User: Which surface does this minibinder cover on its target, the 5'-3' exonuclease domain of the Streptomyces coelicolor 5'-3' exonuclease?

Target: GYADLALLRGDPSDGLPGVPGIGEKTAAKLLAEFGDLAGIQAAVDDPKARLTPTQRKRLTEAGPYLAVAPKVVRVAADVPLPD

Starting binder: SFRRLRRWVYTNVRKLIGFFEEEPKTRKAARKVARQFRKDIRNAKTKKDVQKAFNRAMKGLKKLAKKLGIEKAVNWFEPGRKKQMQKLIAQ

A model of the two together, with the target as the first chain:
């Protein structure tokens, strides 16, 4: 969904760095082909998956980020601003 | 502007603190970081004060990331957040 798109593409307003080299069109294409972020991560580990060498490298390097980021995004942080 | 920077910094750092608060191993220490960060932001009067609050909170969170073995994940967030913060400082 949109959350996965933002995690891949990046969203500076929400503090999401994204994956270098993966913009909105590439992120949308990967999600359409592999379903969701979990599917994309599975594709990185599958040598038969249709990922360019650059895409595979970037997604592999971003592995630690992608493992944590969904939970960070889902944490409720609607605490009122102090004063 | 100061208020936009303060809001952005608080919101985004608070999310990361919240992640560590949900982890039992770091919950108590993360709440400590949260209390100090809230105080720093409440007392901030300048963009520089907000920047100092950000830096102190991130230092605490890096220690918690080490405890959980996720330093690389937390470090991945930092450059983008520093870049956005500098952009808001310039406005």
């Amino acid at each position: 969904g949109y959350a996965d798109l933002a995690l891949l593409r990046g969203d500076p307003s929400d503090g999401l760095p994204g994956v270098p080299g993966i913009g909105e069109k590439t992120a949308a294409k990967l999600l359409a082909e592999f379903g969701d972020l979990a599917g994309i991560q599975a594709a990185v580990d599958d040598p038969k998956a249709r990922l360019t060498p650059t895409q595979r490298k970037r997604l592999t390097e971003a592995g630690p980020y992608l493992a944590v980021a969904p939970k960070v995004v889902r944490v409720a942080a609607d605490v009122p601003l102090p004063d | 502007s100061f208020r936009r920077l303060r809001r952005w910094v608080y919101t985004n750092v608070r999310k990361l603190i919240g992640f560590f608060e949900e982890e039992p191993k770091t919950r108590k220490a993360a709440r400590k970081v949260a209390r100090q960060f809230r105080k720093d932001i409440r007392n901030a009067k300048t963009k520089k004060d907000v920047q100092k609050a950000f830096n102190r909170a991130m230092k605490g969170l890096k220690k918690l990331a080490k405890k959980l073995g996720i330093e690389k994940a937390v470090n991945w967030f930092e450059p983008g957040r520093k870049k956005q913060m500098q952009k808001l400082i310039a406005q």

Advisor: It covers a largely nonpolar helical face, including target Tyr65, Val68 and Val72, and loops around target Pro12 to Pro20 and Pro82. Binder helices 1 and 4 make most of the contacts. All structures here are computed, and each verdict on binding is predicted by scoring a modeled interface, not measured.

User: Each round mutates the parent, the best binder so far. What does lysine 15 to arginine do?

Advisor: Lys15, in helix 1, rests against target Ala77. The mutant ranks about level with the parent. Arginine also reaches target Val72, apparently to little benefit.

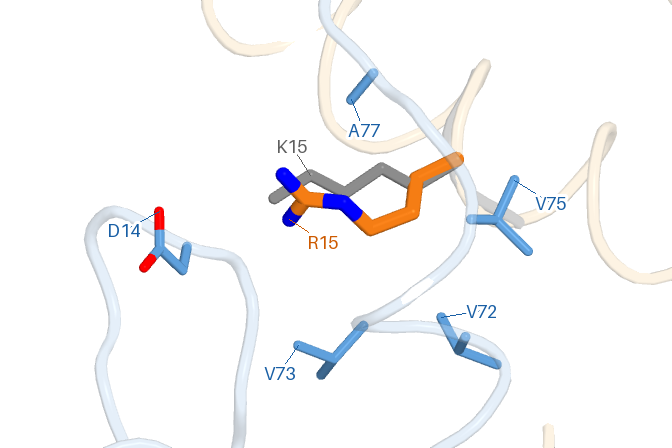
Lysine 15 to arginine near target Val72 and Ala77, with the old side chain gray, the new one orange and target residues blue. Throughout, dashed lines are the polar contacts of just the one model drawn; some don't hold up in repeat predictions, and the text doesn't count them.

User: And glycine 18 to alanine?

Advisor: The binder's Gly18, in helix 1, grazes target Val75. Predicted affinity is essentially unchanged, so the parent stays. The added methyl only brushes target Val75 and Val79, probably burying little surface.

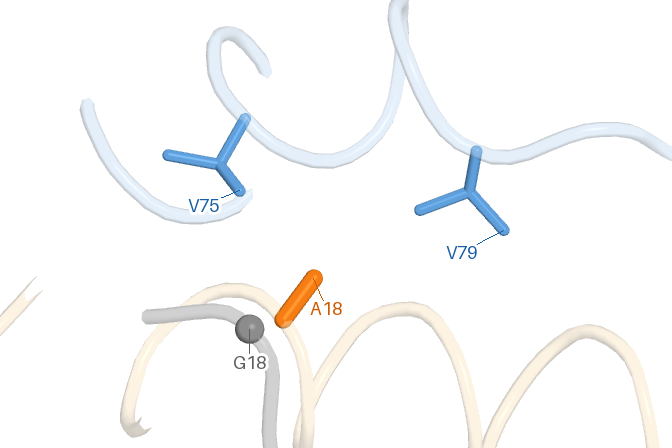
Glycine 18 to alanine, beside target Val75 and Val79.

User: What about glutamate 22 to glutamine?

Advisor: Glu22, in helix 1, also just reaches target Val75. This design ranks slightly higher and becomes the parent. Glutamine touches that valine just as lightly, while binder Glu23 loses its salt bridge to target Lys71 and binder Phe77 leaves target Val72. These contacts don't explain the gain.

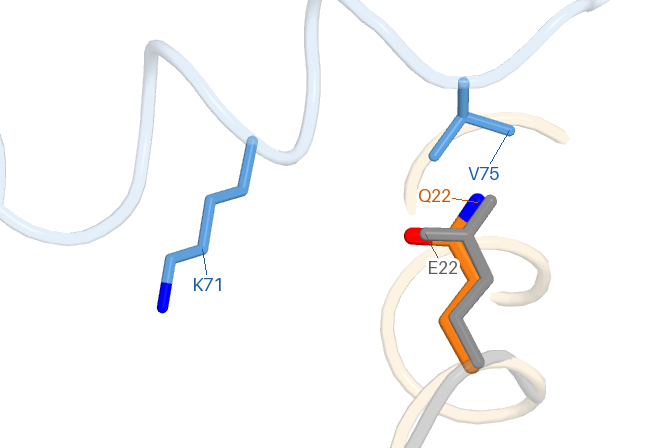
Glutamate 22 to glutamine, with target Lys71 and Val75.

User: Tryptophan 8 to tyrosine, asparagine 12 to arginine and phenylalanine 77 to leucine together?

Advisor: In helix 1, Trp8 hydrogen-bonds to the target backbone at Pro12 and Ser13, and Asn12 does so at Gly15. Phe77, in helix 4, lies against target Pro17, Tyr65 and Ala69. The ranking hardly moves. Tyrosine keeps the Pro12 bond, arginine forms a salt bridge with target Asp14, and leucine retains only Tyr65. Gains and losses may cancel.

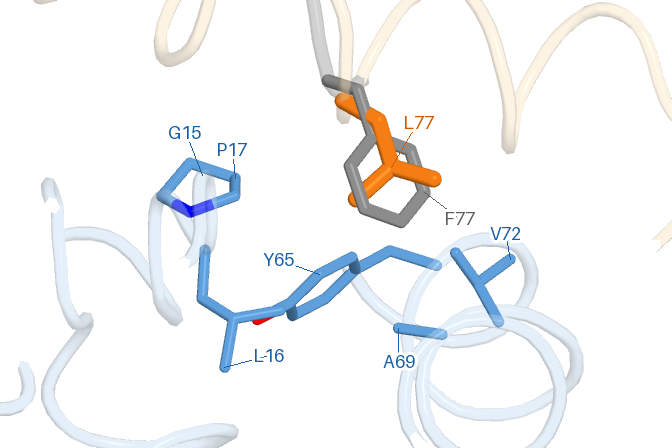
Phenylalanine 77 to leucine, among target Pro17, Tyr65 and Ala69.

User: How about arginine 6 to tryptophan, phenylalanine 19 to isoleucine and alanine 73 to isoleucine?

Advisor: In helix 1, Arg6 bonds to the backbone of target Pro82, and Phe19 covers target Val68, Lys71 and Val72. Ala73, in helix 4, meets target Pro64 and Val68. The combination is predicted to bind worse. The binder sits differently: Trp6 has no stable partner, Ile19 misses Val68, and Ile73 moves to target Gly15 and Val72. The new shapes may fit the original arrangement poorly.

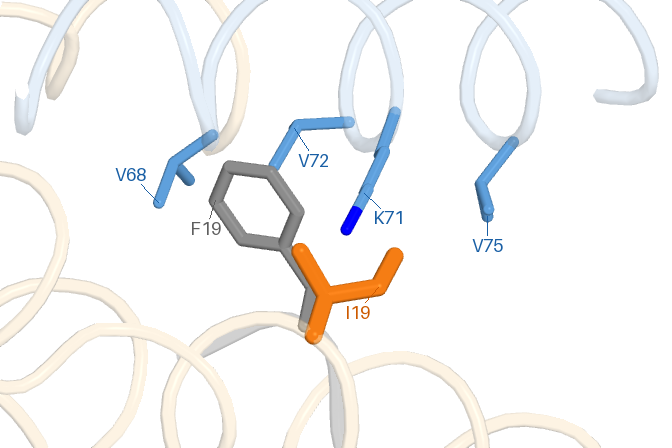
Phenylalanine 19 to isoleucine near target Val68, Lys71 and Val72, with the old binder overlaid on the new pose.

User: What does lysine 15 to arginine do in the parent carrying Gln22?

Advisor: The lysine still contacts target Ala77, and the mutation is again computed to be neutral. This time arginine pairs with target Asp14, while binder Arg6 loses its backbone bond. A surface salt bridge may barely repay the cost of shedding water.

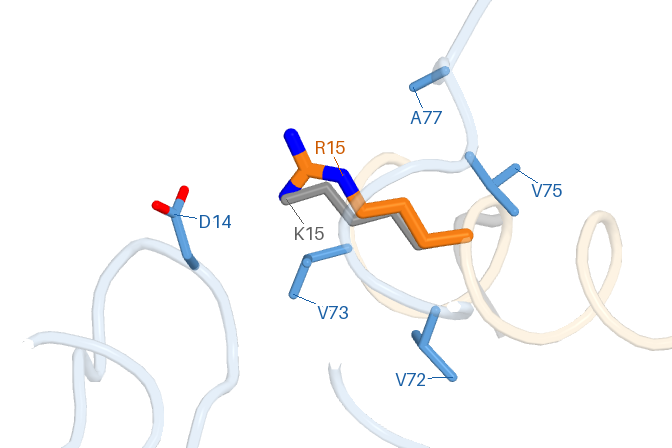
Lysine 15 to arginine, with target Asp14 and Ala77.

User: Suppose lysine 15 to arginine comes with arginine 56 to lysine and tryptophan 76 to arginine?

Advisor: Lys15 meets target Ala77, and Arg56, in helix 3, has no lasting target contact. Trp76, in helix 4, spans target Pro17, Pro20, Glu61, Ala62 and Tyr65 and bonds to the backbone of target Gly18. Predicted affinity stays about the same. Arg15 pairs with target Asp14, and Lys56 remains uninvolved. Arg76 keeps the prolines, the tyrosine and the hydrogen bond, so its long side chain may partly substitute for the ring.

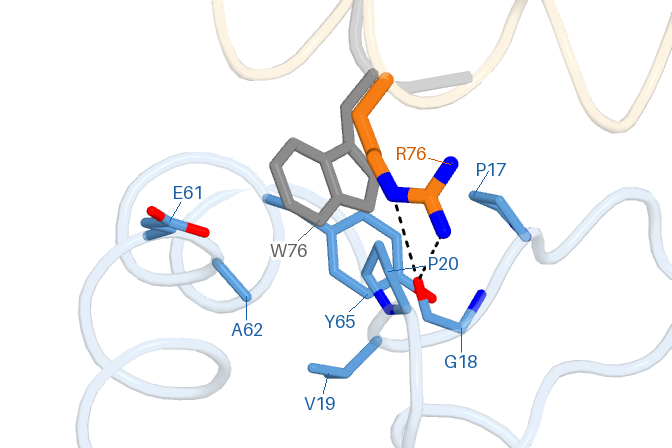
Tryptophan 76 to arginine, by target Pro17, Gly18, Pro20 and Tyr65.

User: Threonine 11 to leucine, lysine 15 to tyrosine and arginine 42 to valine?

Advisor: In helix 1, Thr11 skims target Ala77 and Lys15 leans on it. Arg42, in helix 2, touches target Pro82. This round ranks far lower. The binder cannot be placed reliably, so there are no contacts to show which mutation is responsible.

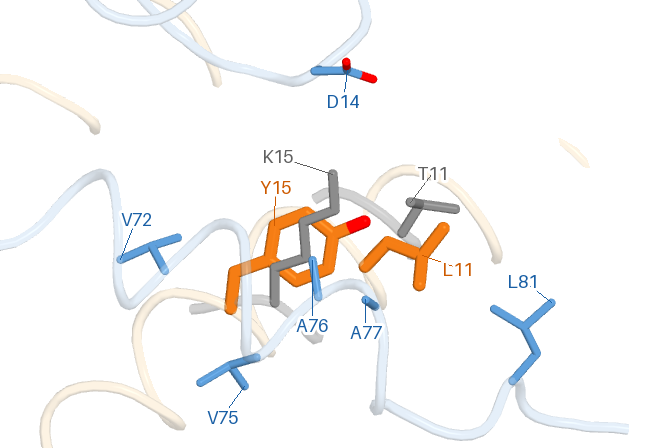
Lysine 15 to tyrosine and threonine 11 to leucine, near target Ala77 and Leu81.

User: What of tyrosine 10 to leucine, isoleucine 41 to tyrosine and glutamine 84 to isoleucine?

Advisor: These sit in helices 1, 2 and 4, against target Leu81, Pro82 and Pro12 respectively. The set is computed to be unfavorable. Leu10 shifts to target Val79, while the others keep their partners. Binder Arg6 and Trp8 lose backbone bonds to target Pro82 and Ser13, which may contribute.

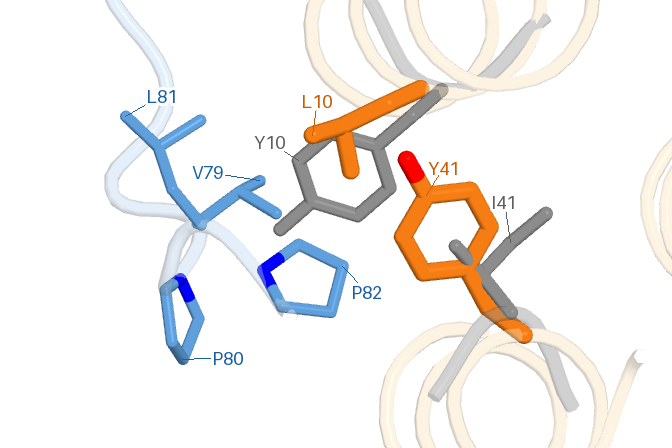
Tyrosine 10 to leucine and isoleucine 41 to tyrosine, along target Val79 to Pro82.

User: And threonine 11 to isoleucine, phenylalanine 19 to glutamine and alanine 73 to isoleucine?

Advisor: Thr11 grazes target Ala77, Phe19 covers target Val68, Lys71 and Val72, and Ala73 meets target Pro64 and Val68. The design roughly ties with the parent, in a different pose. Ile11 has no steady partner, Gln19 trades Val68 for target Val75, and Ile73 reaches target Gly15, Val72 and Val73. Both repositioned designs carry Ile73, hinting that bulk there displaces the binder.

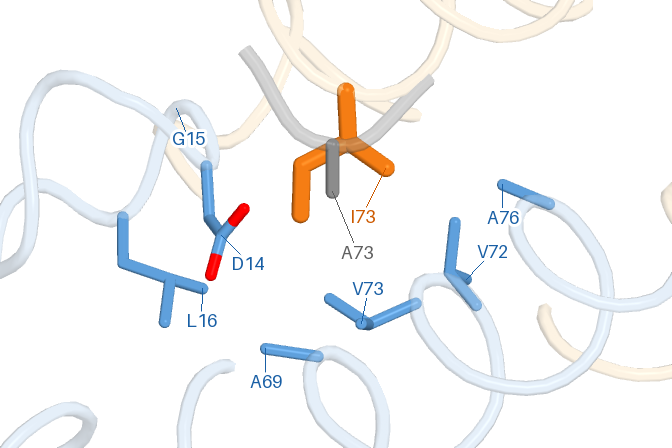
Alanine 73 to isoleucine near target Gly15, Val72 and Val73, with the old binder overlaid on the new pose.

User: Lysine 15 to arginine, glycine 18 to alanine and arginine 81 to tryptophan?

Advisor: Lys15 touches target Ala77, binder Gly18 skims target Val75, and Arg81, in helix 4, only brushes target Gly15 in this parent. The mutant is predicted to bind far better and becomes the parent. Trp81 lies against Gly15 and hydrogen-bonds to its backbone. Arg15 bonds to the backbone of target Asp14 and meets target Val72, while Ala18 stays marginal. Glycine leaves the backbone open to a flat ring, making tryptophan a plausible contributor. The other mutations are each neutral alone, but tryptophan is untested alone, so the credit belongs to the combination.

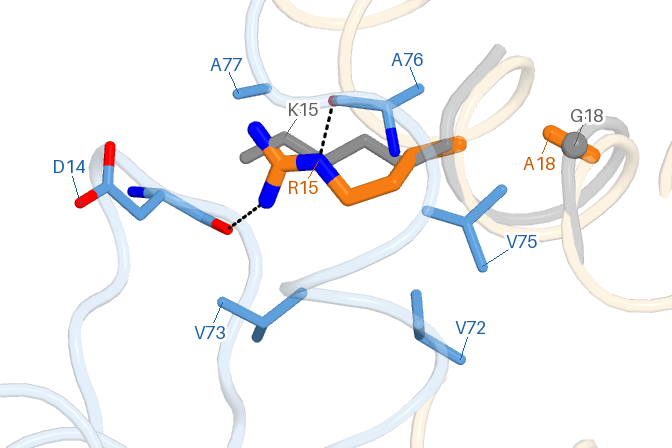
Lysine 15 to arginine and glycine 18 to alanine, with target Asp14, Val72 and Val75.

User: What does arginine 56 to lysine do alone?

Advisor: Arg56 has no regular partner on the target. The result is about equal by the score. Lysine has none either, and keeping the charge outside the interface probably changes little.

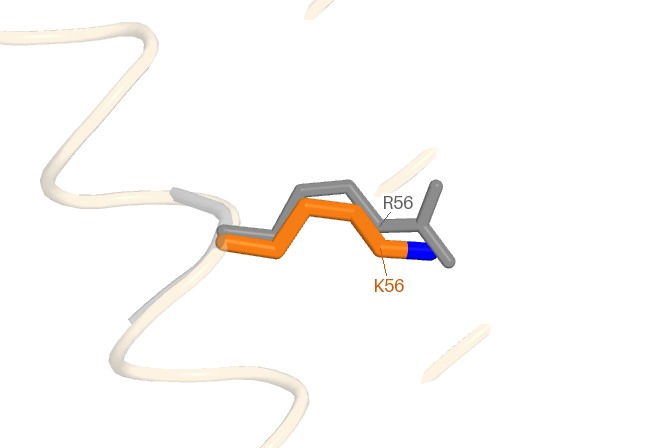
Arginine 56 to lysine, with no target residue close enough to draw.

User: Phenylalanine 54 to leucine, arginine 56 to lysine and lysine 72 to aspartate?

Advisor: The helix 3 pair lies outside the interface, while Lys72, in helix 4, rests on target Pro64. Predicted affinity is lower. Asp72 still touches that proline, the pair stays clear, and binder Ile41 loses target Pro82. Aspartate suits helices poorly and reverses the charge, which might matter, but its effect isn't isolated.

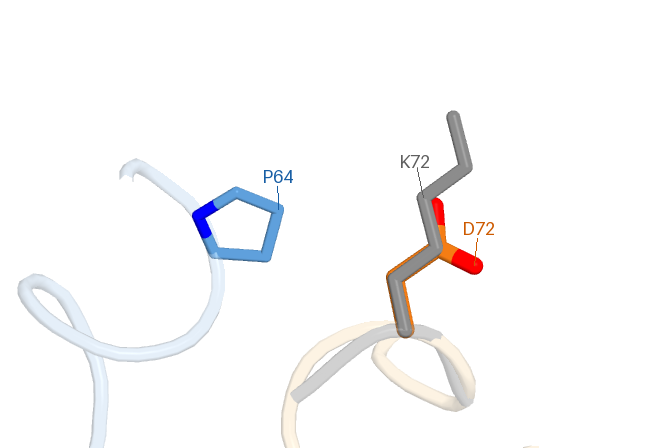
Lysine 72 to aspartate, beside target Pro64.

User: How about alanine 30 to serine, phenylalanine 54 to leucine and proline 79 to aspartate?

Advisor: These binder residues, in helices 2, 3 and 4, make no persistent target contact. The design is slightly superior by the score and becomes the parent. The replacements make none either, but binder Ile70 and Phe77 regain target Val68 and Val72. The effect is presumably indirect, perhaps from helix 4 relaxing without proline.

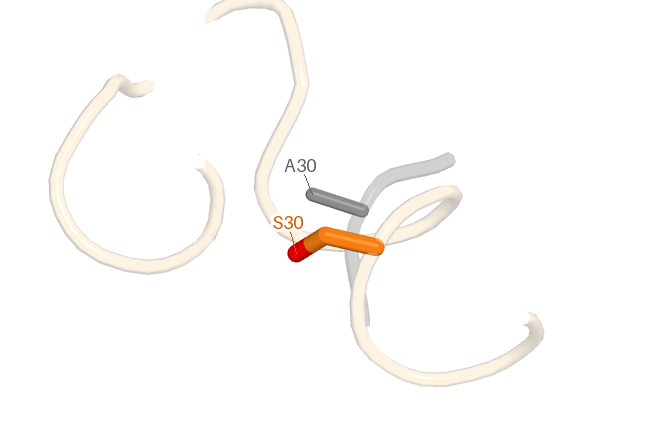
Alanine 30 to serine, with no target residue in drawing range.

User: Alanine 18 to methionine, isoleucine 70 to valine and phenylalanine 77 to methionine?

Advisor: Ala18 grazes target Val75. In helix 4, Ile70 meets target Val68, and Phe77 contacts target Pro17, Tyr65, Ala69 and Val72. Predicted binding is much the same. Met18 settles against target Val75 and Val79, Val70 keeps its partner, and Met77 loses only Pro17. Flexible methionine seems able to fill much of the ring's space.

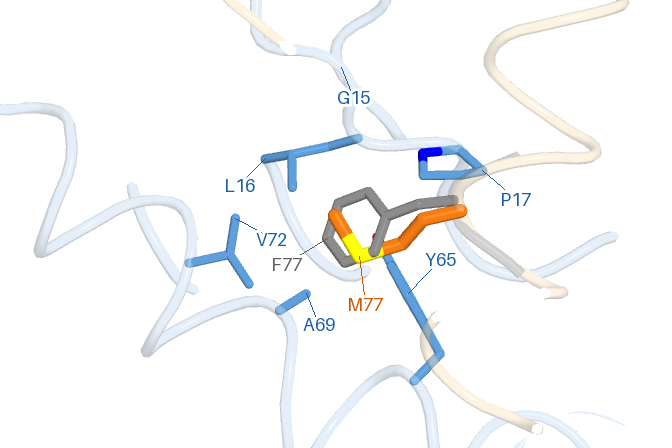
Phenylalanine 77 to methionine, among target Tyr65, Ala69 and Val72.

User: Arginine 14 to tyrosine, arginine 15 to tyrosine and phenylalanine 19 to methionine?

Advisor: Along helix 1, Arg14 skims target Val79, Arg15 engages target Asp14 and Val72, and Phe19 covers target Val68, Lys71 and Val72. The mutant ranks alongside the parent. Tyr14 reaches target Leu81 and Pro82, Tyr15 moves to target Val75, Ala76 and Leu81, and Met19 keeps the ring's partners. New packing may offset the lost hydrogen bond to Asp14.

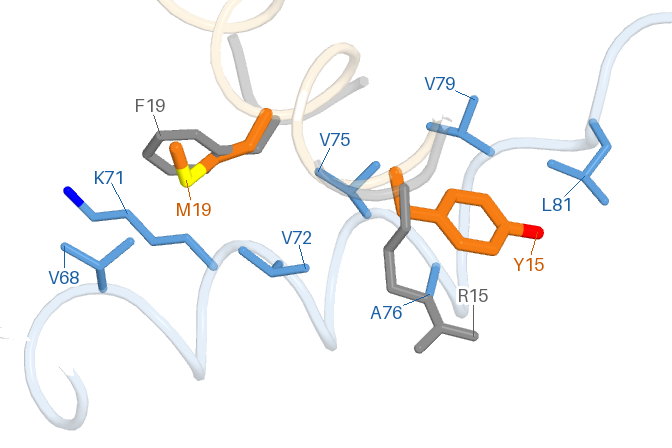
Arginine 15 to tyrosine and phenylalanine 19 to methionine, near target Val68, Val72 and Val75.

User: What about phenylalanine 77 to valine?

Advisor: The ring sits among target Pro17, Tyr65, Ala69 and Val72. The mutation is computed to be unfavorable. Valine keeps only Pro17 and Tyr65, and binder Phe19 loses target Val68. Leucine and methionine are tolerated here in combinations, so valine may be too short, or its branching may suit the helix poorly.

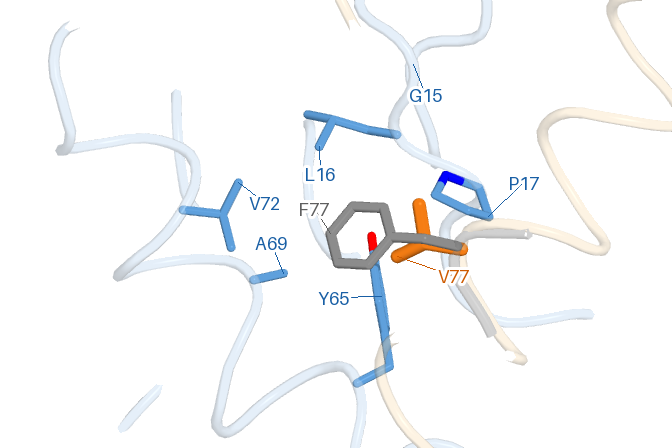
Phenylalanine 77 to valine, with target Pro17, Tyr65, Ala69 and Val72.

User: And tryptophan 8 to isoleucine?

Advisor: Trp8 lies on target Ser13 and bonds to the target backbone there and at Pro12. The mutant is predicted to bind worse. Isoleucine makes no stable contact, and binder Asn12 loses its bond to target Gly15. Tyrosine's earlier tolerance, though in a combination, suggests this site prefers a ring that can donate a hydrogen bond.

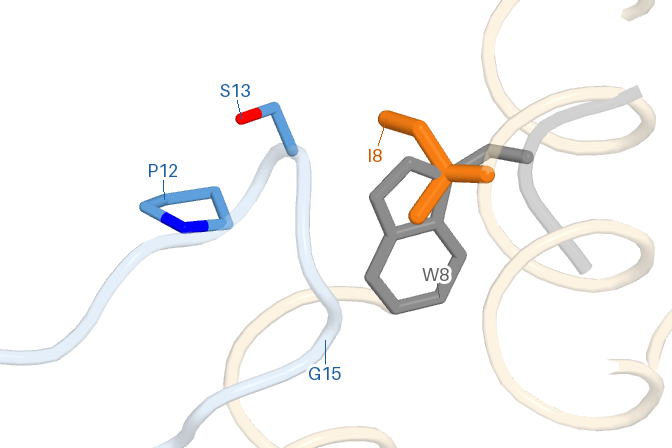
Tryptophan 8 to isoleucine, by target Pro12, Ser13 and Gly15.

User: Which design ranks highest overall, and what does this target want?

Advisor: The best design carries glutamate 22 to glutamine; then lysine 15 to arginine, glycine 18 to alanine and arginine 81 to tryptophan; then alanine 30 to serine, phenylalanine 54 to leucine and proline 79 to aspartate. Its predicted affinity is far higher than the starting binder's, and its interface is modeled with confidence.

Final binder: SFRRLRRWVYTNVRRLIAFFEQEPKTRKASRKVARQFRKDIRNAKTKKDVQKALNRAMKGLKKLAKKLGIEKAVNWFEDGWKKQMQKLIAQ

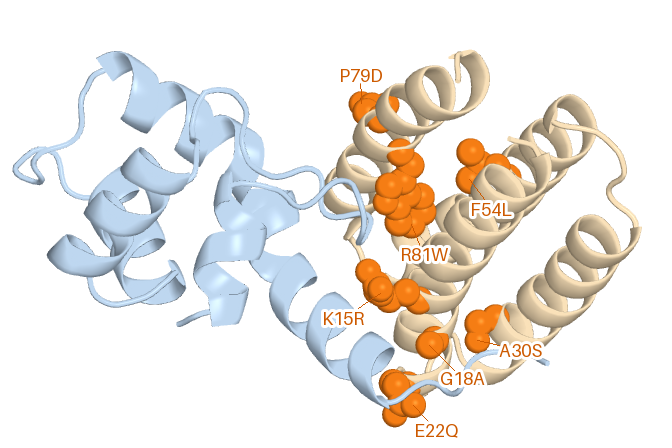
The final complex, with the target pale blue, the binder pale orange and side chains that differ from the start as orange spheres.

The predictions favor hydrogen bonds to the backbone of the target's Pro12 to Gly18 loop, supplied by binder Trp8, Asn12, Arg15, Trp76 and Trp81. Position 8 appears to want an aromatic donor, and the largest gain comes with Arg15, Ala18 and Trp81 together.

They also favor nonpolar cover for target Tyr65, Val68, Ala69 and Val72, from binder Leu16, Phe19, Ile70, Ala73, Trp76 and Phe77. In combinations, methionine is tolerated at binder positions 19 and 77, and arginine at 76.

The clearest things to avoid in the binder are isoleucine at 8 and valine at 77. More tentatively, the predictions favor avoiding aspartate at 72 and keeping position 73 small to preserve the pose.